Substitutions in a minibinder against a SoFic-like domain protein

The target was the adenylyltransferase SoFic-like C-terminal domain-containing protein from Flavihumibacter sp. CACIAM 22H1.

Target sequence: MVNNGLLEIPILYLSKYIIENKRAYYEGLRKVTEENKWTDWIMYMLDGIETTALYTQQKIDSIIILMSETEKFLKEKAGDIYSKELLEIIFRQPYSKRKFLEDEGLVKKKTAGTYLAKLEEIGLLNSITVGKEKLYINRRLFDILKK

Starting minibinder: QRELSFEEIIDIAKKLLRAFEDAEKELESYDLGFIQSILSLELIEAKQIVKAFLKAIENPSSGNGPPEEALSELFDAVADAQASSLKKIRAFFQ

This is the structural model for those sequences.
Amino acid sequence: MVNNGLLEIPILYLSKYIIENKRAYYEGLRKVTEENKWTDWIMYMLDGIETTALYTQQKIDSIIILMSETEKFLKEKAGDIYSKELLEIIFRQPYSKRKFLEDEGLVKKKTAGTYLAKLEEIGLLNSITVGKEKLYINRRLFDILKK
Amino acid sequence: QRELSFEEIIDIAKKLLRAFEDAEKELESYDLGFIQSILSLELIEAKQIVKAFLKAIENPSSGNGPPEEALSELFDAVADAQASSLKKIRAFFQ
Repeated sequence: MVNNGLLEIPILYLSKYIIENKRAYYEGLRKVTEENKWTDWIMYMLDGIETTALYTQQKIDSIIILMSETEKFLKEKAGDIYSKELLEIIFRQPYSKRKFLEDEGLVKKKTAGTYLAKLEEIGLLNSITVGKEKLYINRRLFDILKK
Repeated sequence: QRELSFEEIIDIAKKLLRAFEDAEKELESYDLGFIQSILSLELIEAKQIVKAFLKAIENPSSGNGPPEEALSELFDAVADAQASSLKKIRAFFQ
């Protein structure tokens, strides 16, 4: 269920860039073979490569900043449940569920739901129901990945 | 606009490849689990394509541009990276 939302994340930007600009790609190739003018093709490829490098770096930087902001917020608003392990769990995927906290040994079954409910209460997570499961979305992380 | 030499273009491409490597090192300093796996796939694809691009332009035939075989190899590298990354992502969600 959540897989459909996660597939919206642009994973293969450079390949997508080339495919979406296919006409420019083939016109550039035509100019190389027929007019011996391949500067446009090289500049097209360099622009795509440079854009991909900047985009990937910006995404990584944004996640690192968000993780730091979330750590500070957790210590201020929910310090009684804060741990480095909790922070890592909610950033391993753009969603969390009780089993993730239980499997990591962070909490017992009775308290995993309480932790997630607190994270939702303070605004870090938003719950949705998918089938019979309740999932807690890290919306800001999801939005960075979706870009 | 000033026309760039092949040497300048190669230098730019190599600097971009190093930027991808630096991004990988930064990502490794955090344990992001599945998110790290997704971002690593983007970096691996980009690096494969940059390497294929460099191969296509480093040995131009008499300055007429990249050989058609090298361009075909670049297109094949793009398709292979895309297929491999999609397969890994689908397996990860099973």

All structures and outcomes were computed, not measured by experiment.

With E42K, in its second helix, the binder was predicted to bind the target less tightly. The substitution reversed a charge, but neither the Glu42 nor the Lys42 binder could be placed reliably on the target, so no contact explained the decline. The starting design remained the incumbent, the best design so far and the parent of the next variant.

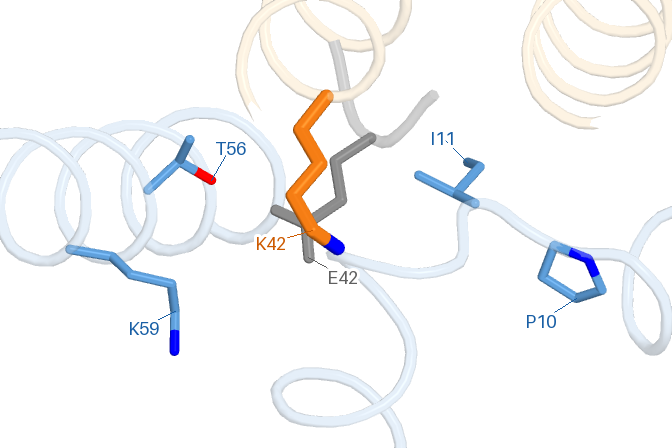
E42K, with the old side chain in gray, the new one in orange, and target Pro10, Ile11, Thr56 and Lys59 in blue. Each close-up shows one of several predicted models, with close polar atoms joined by dashes; only those that persist from model to model count as bonds in the text.

With E42R and E45A introduced in the second helix and I89L in the third, the computed affinity fell. Again the binding geometry was uncertain. Both variants with a positive charge at binder position 42 had now lost ground, hinting that it was unwelcome there, although the other two substitutions could have contributed. None was kept.

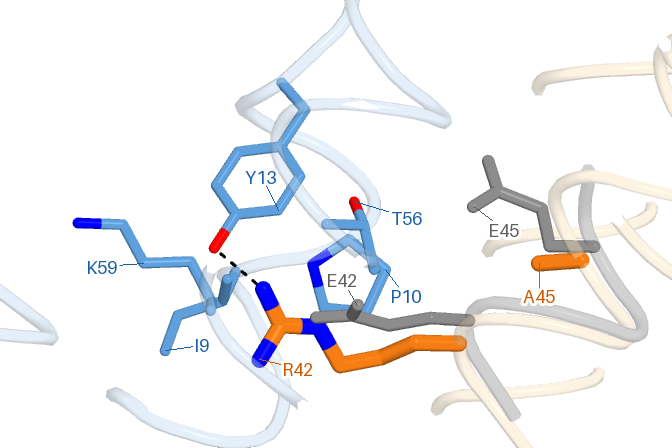
E42R and E45A near target Ile9, Pro10, Tyr13, Thr56 and Lys59, with the old binder laid onto the new pose.

The variant combining I38Y, E42Q and A46G, all in the second helix, was predicted to be an improved binder and became the incumbent. It also settled into a defined position on the target. Binder Tyr38 lay against target Ile9, Pro10, Ile11, Tyr13 and Leu145 and formed a hydrogen bond to the backbone of Pro10. Binder Gln42 rested on target Tyr13 and hydrogen-bonded to the backbones of Ile11 and Tyr13, while binder Gly46 only grazed target Ile49.

Loops often leave backbone groups free for a partner. A tyrosine can meet one with its hydroxyl while covering nonpolar neighbors with its ring, and a glutamine amide can both donate and accept hydrogen bonds. That chemistry plausibly suited this stretch of the target, though no one substitution could be given the credit.

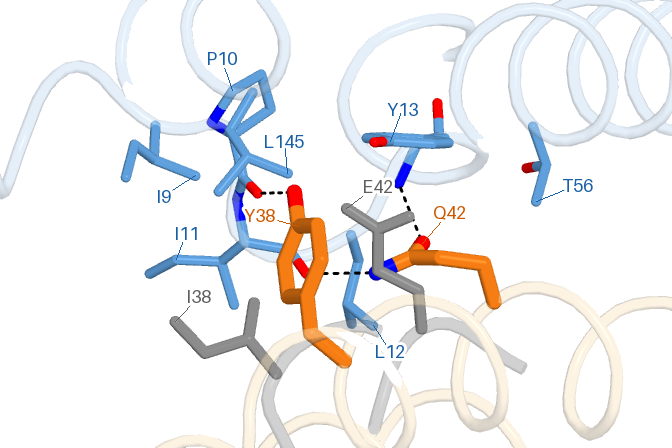
E42Q and I38Y beside target residues Ile9 through Tyr13, Thr56 and Leu145.

For the variant carrying L39Q and V50Y, both in the second helix, predicted affinity decreased sharply relative to the incumbent. Binder Leu39 had contacted target Thr56, and binder Val50 had contacted target Ile49, two residues on the same target helix. The variant had no dependable pose and was discarded. Burying a polar amide at 39 or crowding in a large ring at 50 could each have spoiled the fit between the helices.

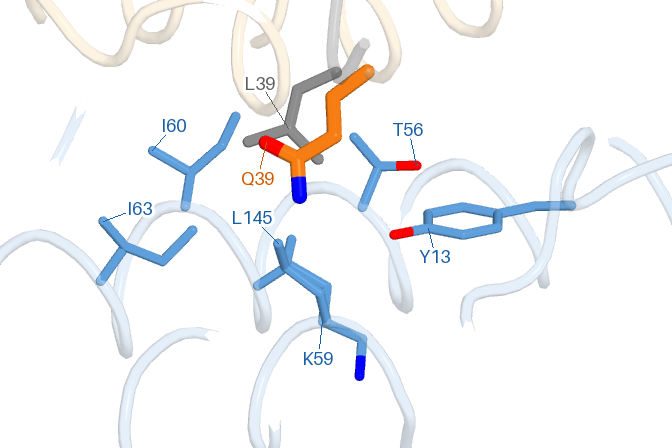
L39Q among target Tyr13, Thr56, Lys59, Ile60, Ile63 and Leu145, with the variant laid onto the earlier pose.

The variant with A13V, L27S and G65W was expected to bind less strongly and was set aside. In the incumbent's first helix, Ala13 had no consistent partner, whereas Leu27 leaned on target Ile60. Gly65, in a binder loop, just brushed target Trp38. The variant's placement was uncertain. Serine may have been too small and polar to cover Ile60, but replacing a flexible glycine with tryptophan could also have distorted the loop.

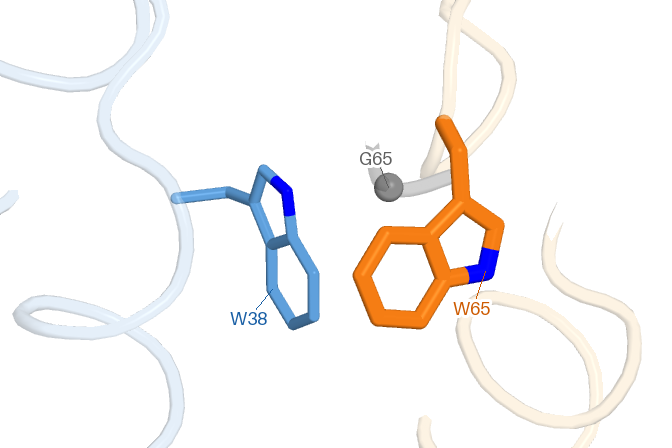
G65W beside target Trp38, with the variant superimposed on the earlier pose.

With F6R, L27I and P66D, the modelled affinity fell, and the incumbent stayed. Binder Phe6, in the first helix, and Pro66, in a loop, had both lain against target Trp38, while binder Leu27 met target Ile60. No reliable complex emerged after the change. Putting two charged side chains where nonpolar ones had flanked a tryptophan was a likely cost, which left the effect of the milder L27I unknown.

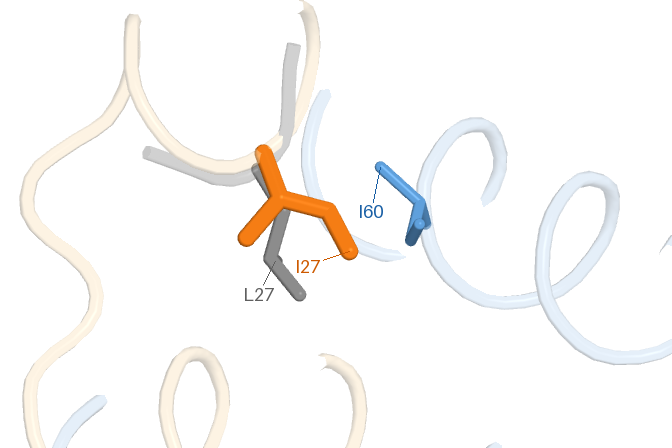
L27I next to target Ile60.

With L43F, in the second helix, the binder was predicted to bind more tightly, and the substitution was carried forward. Binder Leu43 had reached only target Thr56, whereas Phe43 spanned Ala53, Thr56 and Ile60, on successive turns of a target helix. The broader ring probably covered this largely nonpolar strip more completely.

The effects also spread. Binder Tyr38 gained a hydrogen bond to target Tyr13 but stopped packing against Pro10, and binder Ile89 reached target Leu12. Binder Glu26 and Leu32 lost their packing with target Ile60 and Met67, respectively.

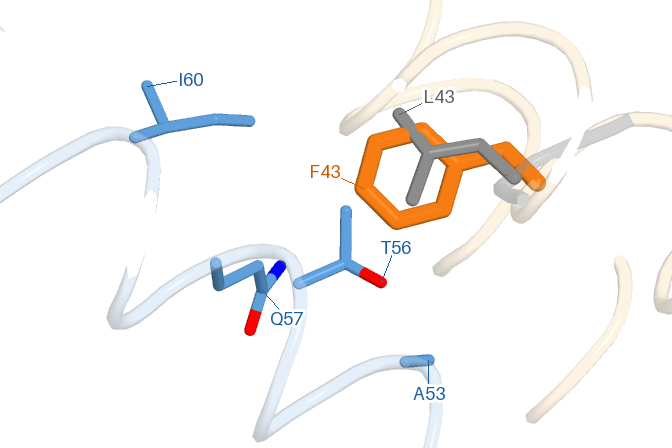
L43F with target Ala53, Thr56, Gln57 and Ile60.

With D31F and I35D introduced, the computed affinity fell steeply, and both were dropped. Asp31, in a binder loop, had sat near the like charge of target Glu88, so removing it might have relieved a repulsion. Binder Ile35, however, had nestled against target Arg92, Gln93 and Leu145 from early in the second helix, with a main-chain hydrogen bond to the backbone of Arg92. The variant could not be positioned with confidence. The cost of burying an aspartate at 35 may have outweighed any relief at 31.

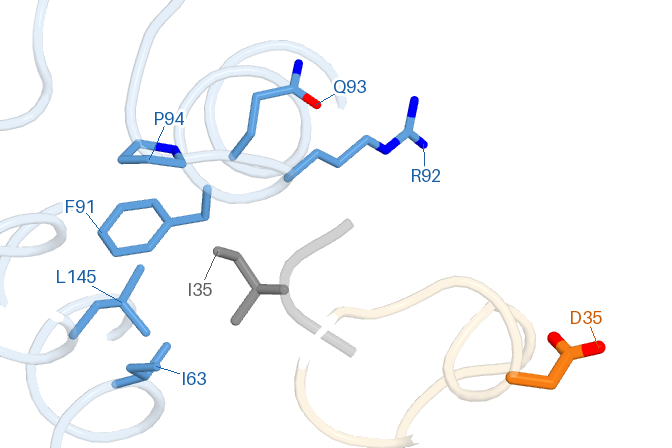
I35D among target Ile63, Phe91, Arg92, Gln93, Pro94 and Leu145, with the variant laid onto the earlier pose.

For the variant with L32V, F75Q and S85A, the predicted verdict was a severely impaired binder, and the incumbent stood. Binder Leu32, in a loop, had made glancing contact with target Ile63, Met67, Phe91 and Arg92. In the binder's third helix, Phe75 had met target Leu29, Val32, Trp38 and Trp41, and Ser85 had met target Leu12. With three sites changed and no trustworthy pose, the loss could not be assigned, even to the residue with the most extensive contacts.

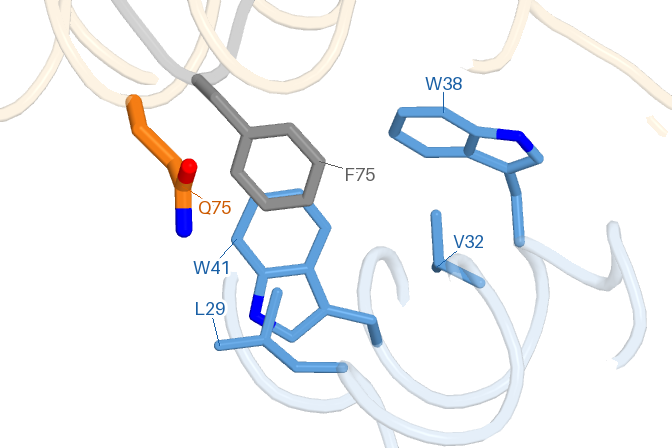
F75Q with target Leu29, Val32, Trp38 and Trp41.

In the variant with Y38F and F75K, modelled affinity decreased relative to the incumbent, so neither was retained. Binder Phe38 still touched target Ile9 and Leu145, but it lacked the hydroxyl, and the hydrogen bonds to Pro10 and Tyr13 disappeared along with the packing against Tyr13. Binder Lys75 only skimmed target Leu29 and Trp41. Either the lost hydrogen bonds or a charge beside that nonpolar patch could have accounted for the result.

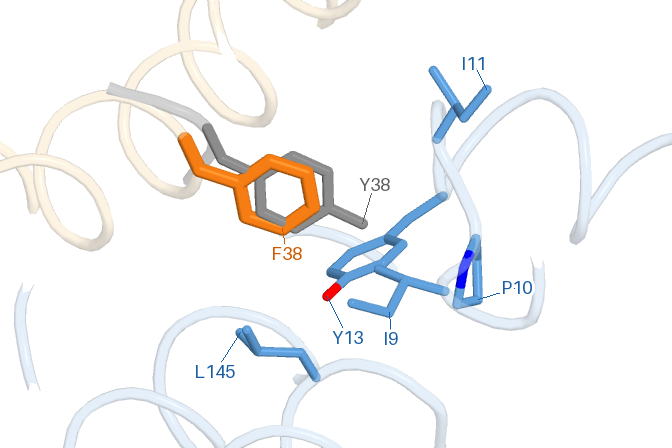
Y38F with target Ile9, Pro10, Ile11, Tyr13 and Leu145.

The variant with F20H, D31E and F93M was expected to bind more strongly and became the incumbent. In the binder's first helix, His20 only brushed target Ile49 and Ala53, against which Phe20 had packed. Binder Glu31 kept its negative charge but no longer sat consistently near target Glu88. At the end of the third helix, binder Met93 reached target Met1, whereas Phe93 had lacked a steady partner. Reduced repulsion or the new terminal contact may have helped, but the contacts offered no clear benefit from His20.

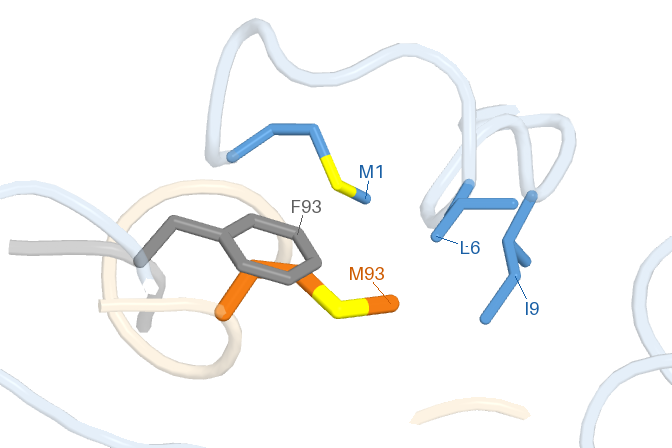
F93M near target Met1, Leu6 and Ile9.

With F75Q and M93F, the predicted affinity rose, and this variant took over as incumbent. The restored binder Phe93 now lay on target Leu6 and Leu7, replacing the methionine's contact with Met1. Binder Gln75 kept the contact with target Trp41 but gave up Leu29. Elsewhere, binder Phe6 gained packing with target Trp38, binder Tyr38 and Glu45 lost theirs with target Tyr13 and Leu12, respectively, and binder Gln42 lost its hydrogen bond to the Tyr13 backbone.

A ring against two leucines was a plausible gain, though the two substitutions were not separated. F75Q had also been part of an earlier, steep predicted loss, which suggested that its companions or the different background had mattered there.

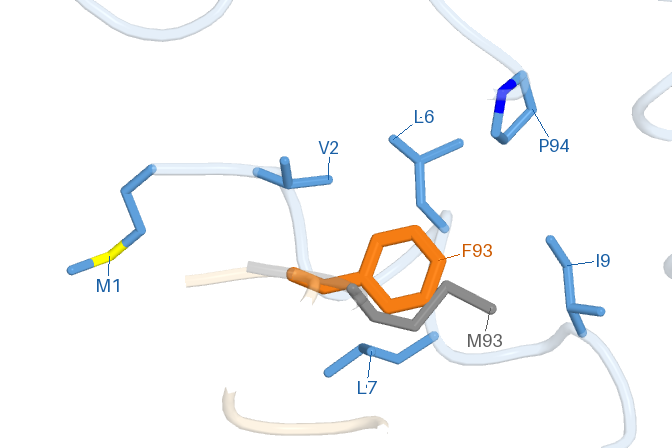
M93F with target Met1, Val2, Leu6, Leu7, Ile9 and Pro94.

With L27Q, the binder was predicted to bind far less tightly, and the variant was rejected. Binder Leu27 had rested on target Ile60, and with Gln27 the complex no longer had a well-defined arrangement. Because this substitution came alone, it isolated the position. Glutamine is close to leucine in size but polar, so the site probably needed a hydrophobic side chain, in keeping with the earlier variant containing L27S.

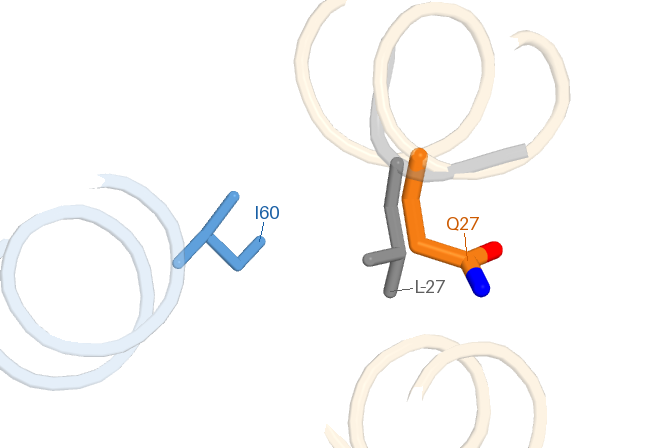
L27Q beside target Ile60.

With L71F introduced in the third helix, the computed affinity fell, and leucine was retained. Binder Phe71 kept the contacts of Leu71 with target Val32, Trp38 and Trp41 and added Leu29 and Thr33. Binder Gln42 regained its hydrogen bond to the target Tyr13 backbone, and binder Ser85 met target Leu12. However, binder Gln75 and Val78 parted from target Trp41 and Met45, respectively. The larger ring may have propped the next turns of the helix away from the target, enlarging its own footprint at its neighbors' expense.

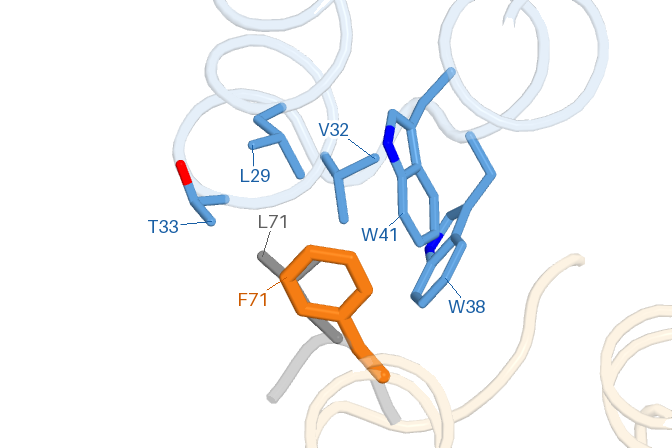
L71F among target Leu29, Val32, Thr33, Trp38 and Trp41.

For the variant with A23K and L32V, the prediction was a greatly impaired binder, and neither substitution was kept. Ala23, in the binder's first helix, had lightly touched target Gln57, and binder Leu32 had lain against target Ile64 and Met67. The variant gave no reliable pose. Lysine may have been too long for the space at 23, or valine too short at 32. L32V had now featured in two large losses, which made it suspect, although it was never tested alone.

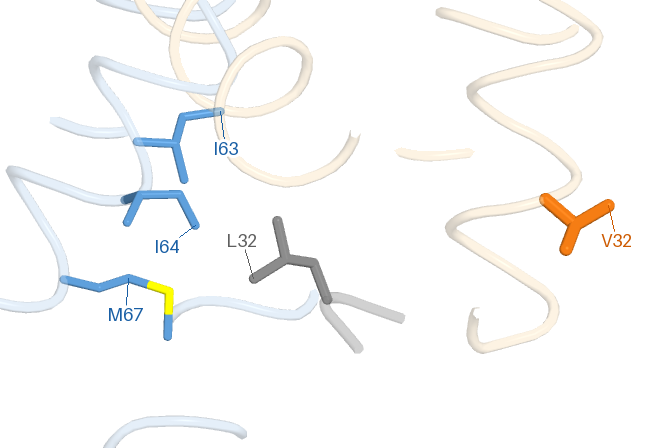
L32V near target Ile63, Ile64 and Met67, with the variant superimposed on the earlier pose.

In the variant with I35Y and G46L, predicted affinity decreased greatly relative to the incumbent, which stayed in place. Binder Tyr35 contacted target Phe91 and Leu141, giving up the isoleucine's packing with Arg92 and Gln93 and the backbone hydrogen bond to Arg92. Binder Leu46 pressed against target Leu14, Ile49, Thr52 and Ala53, where glycine had scarcely reached Ile49.

Binder Tyr38 and Gln42 recovered interactions with target Tyr13, and binder Leu39 reached target Ile60. Meanwhile, binder Leu16, Tyr30 and Gln75 lost target Ile49, Ile60 and Trp41, respectively. Added bulk on the second helix may have lifted parts of the other two off the target.

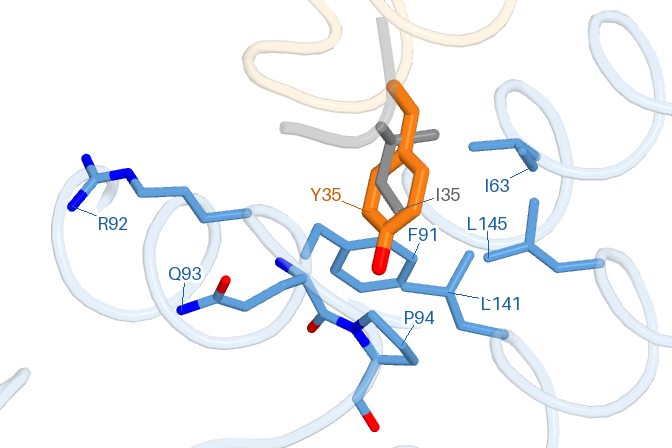
I35Y with target Ile63, Phe91, Arg92, Gln93, Pro94, Leu141 and Leu145.

The best design overall was the incumbent produced by F75Q and M93F. It differed from the start by F20H, D31E, I38Y, E42Q, L43F, A46G and F75Q, position 93 having returned to phenylalanine. It was predicted to bind far better than the starting design, with a confidently modelled interface.

Final sequence: QRELSFEEIIDIAKKLLRAHEDAEKELESYELGFIQSYLSLQFIEGKQIVKAFLKAIENPSSGNGPPEEALSELQDAVADAQASSLKKIRAFFQ

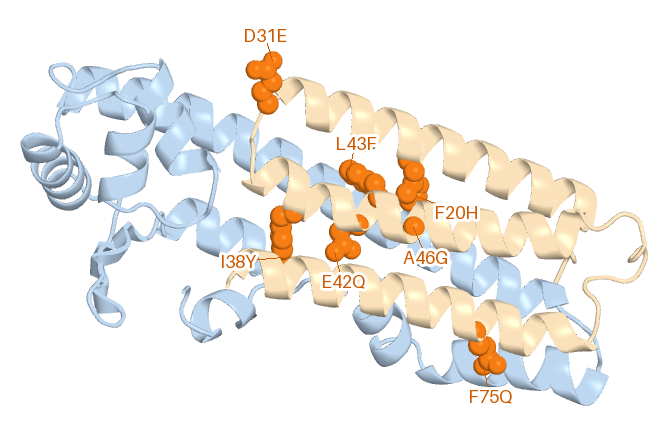
The whole final complex, with the target in pale blue, the binder in pale orange and the side chains that differ from the start as orange spheres.

The predictions favored a largely hydrophobic binding face with a few hydrogen bonds to the target's backbone. On the binder's second helix, those bonds ran from Ile35, Tyr38 and Gln42 to target Arg92, Pro10 and Ile11, respectively. Single substitutions gave the clearest preferences: an aromatic ring at binder position 43 across target Ala53, Thr56 and Ile60, a nonpolar leucine at 27 against target Ile60, and leucine over phenylalanine at 71 beside target Trp38 and Trp41. Further nonpolar coverage came from binder Phe6 and Pro66 on target Trp38, binder Leu32 on target Ile64 and Met67, binder Leu39 on target Thr56, binder Val50 on target Leu46 and Ile49, and binder Phe93 on target Leu6 and Leu7.

The predictions disfavored a positive charge at binder position 42 and a polar side chain at 27. On the weaker evidence of combined substitutions, they also argued against charges at 6, 35, 66 and 75, glutamine at 39, valine at 32, removal of the Tyr38 hydroxyl, and extra bulk at 35, 46 or 50. A larger side chain seemed to be favored only where the surrounding interface had room for it.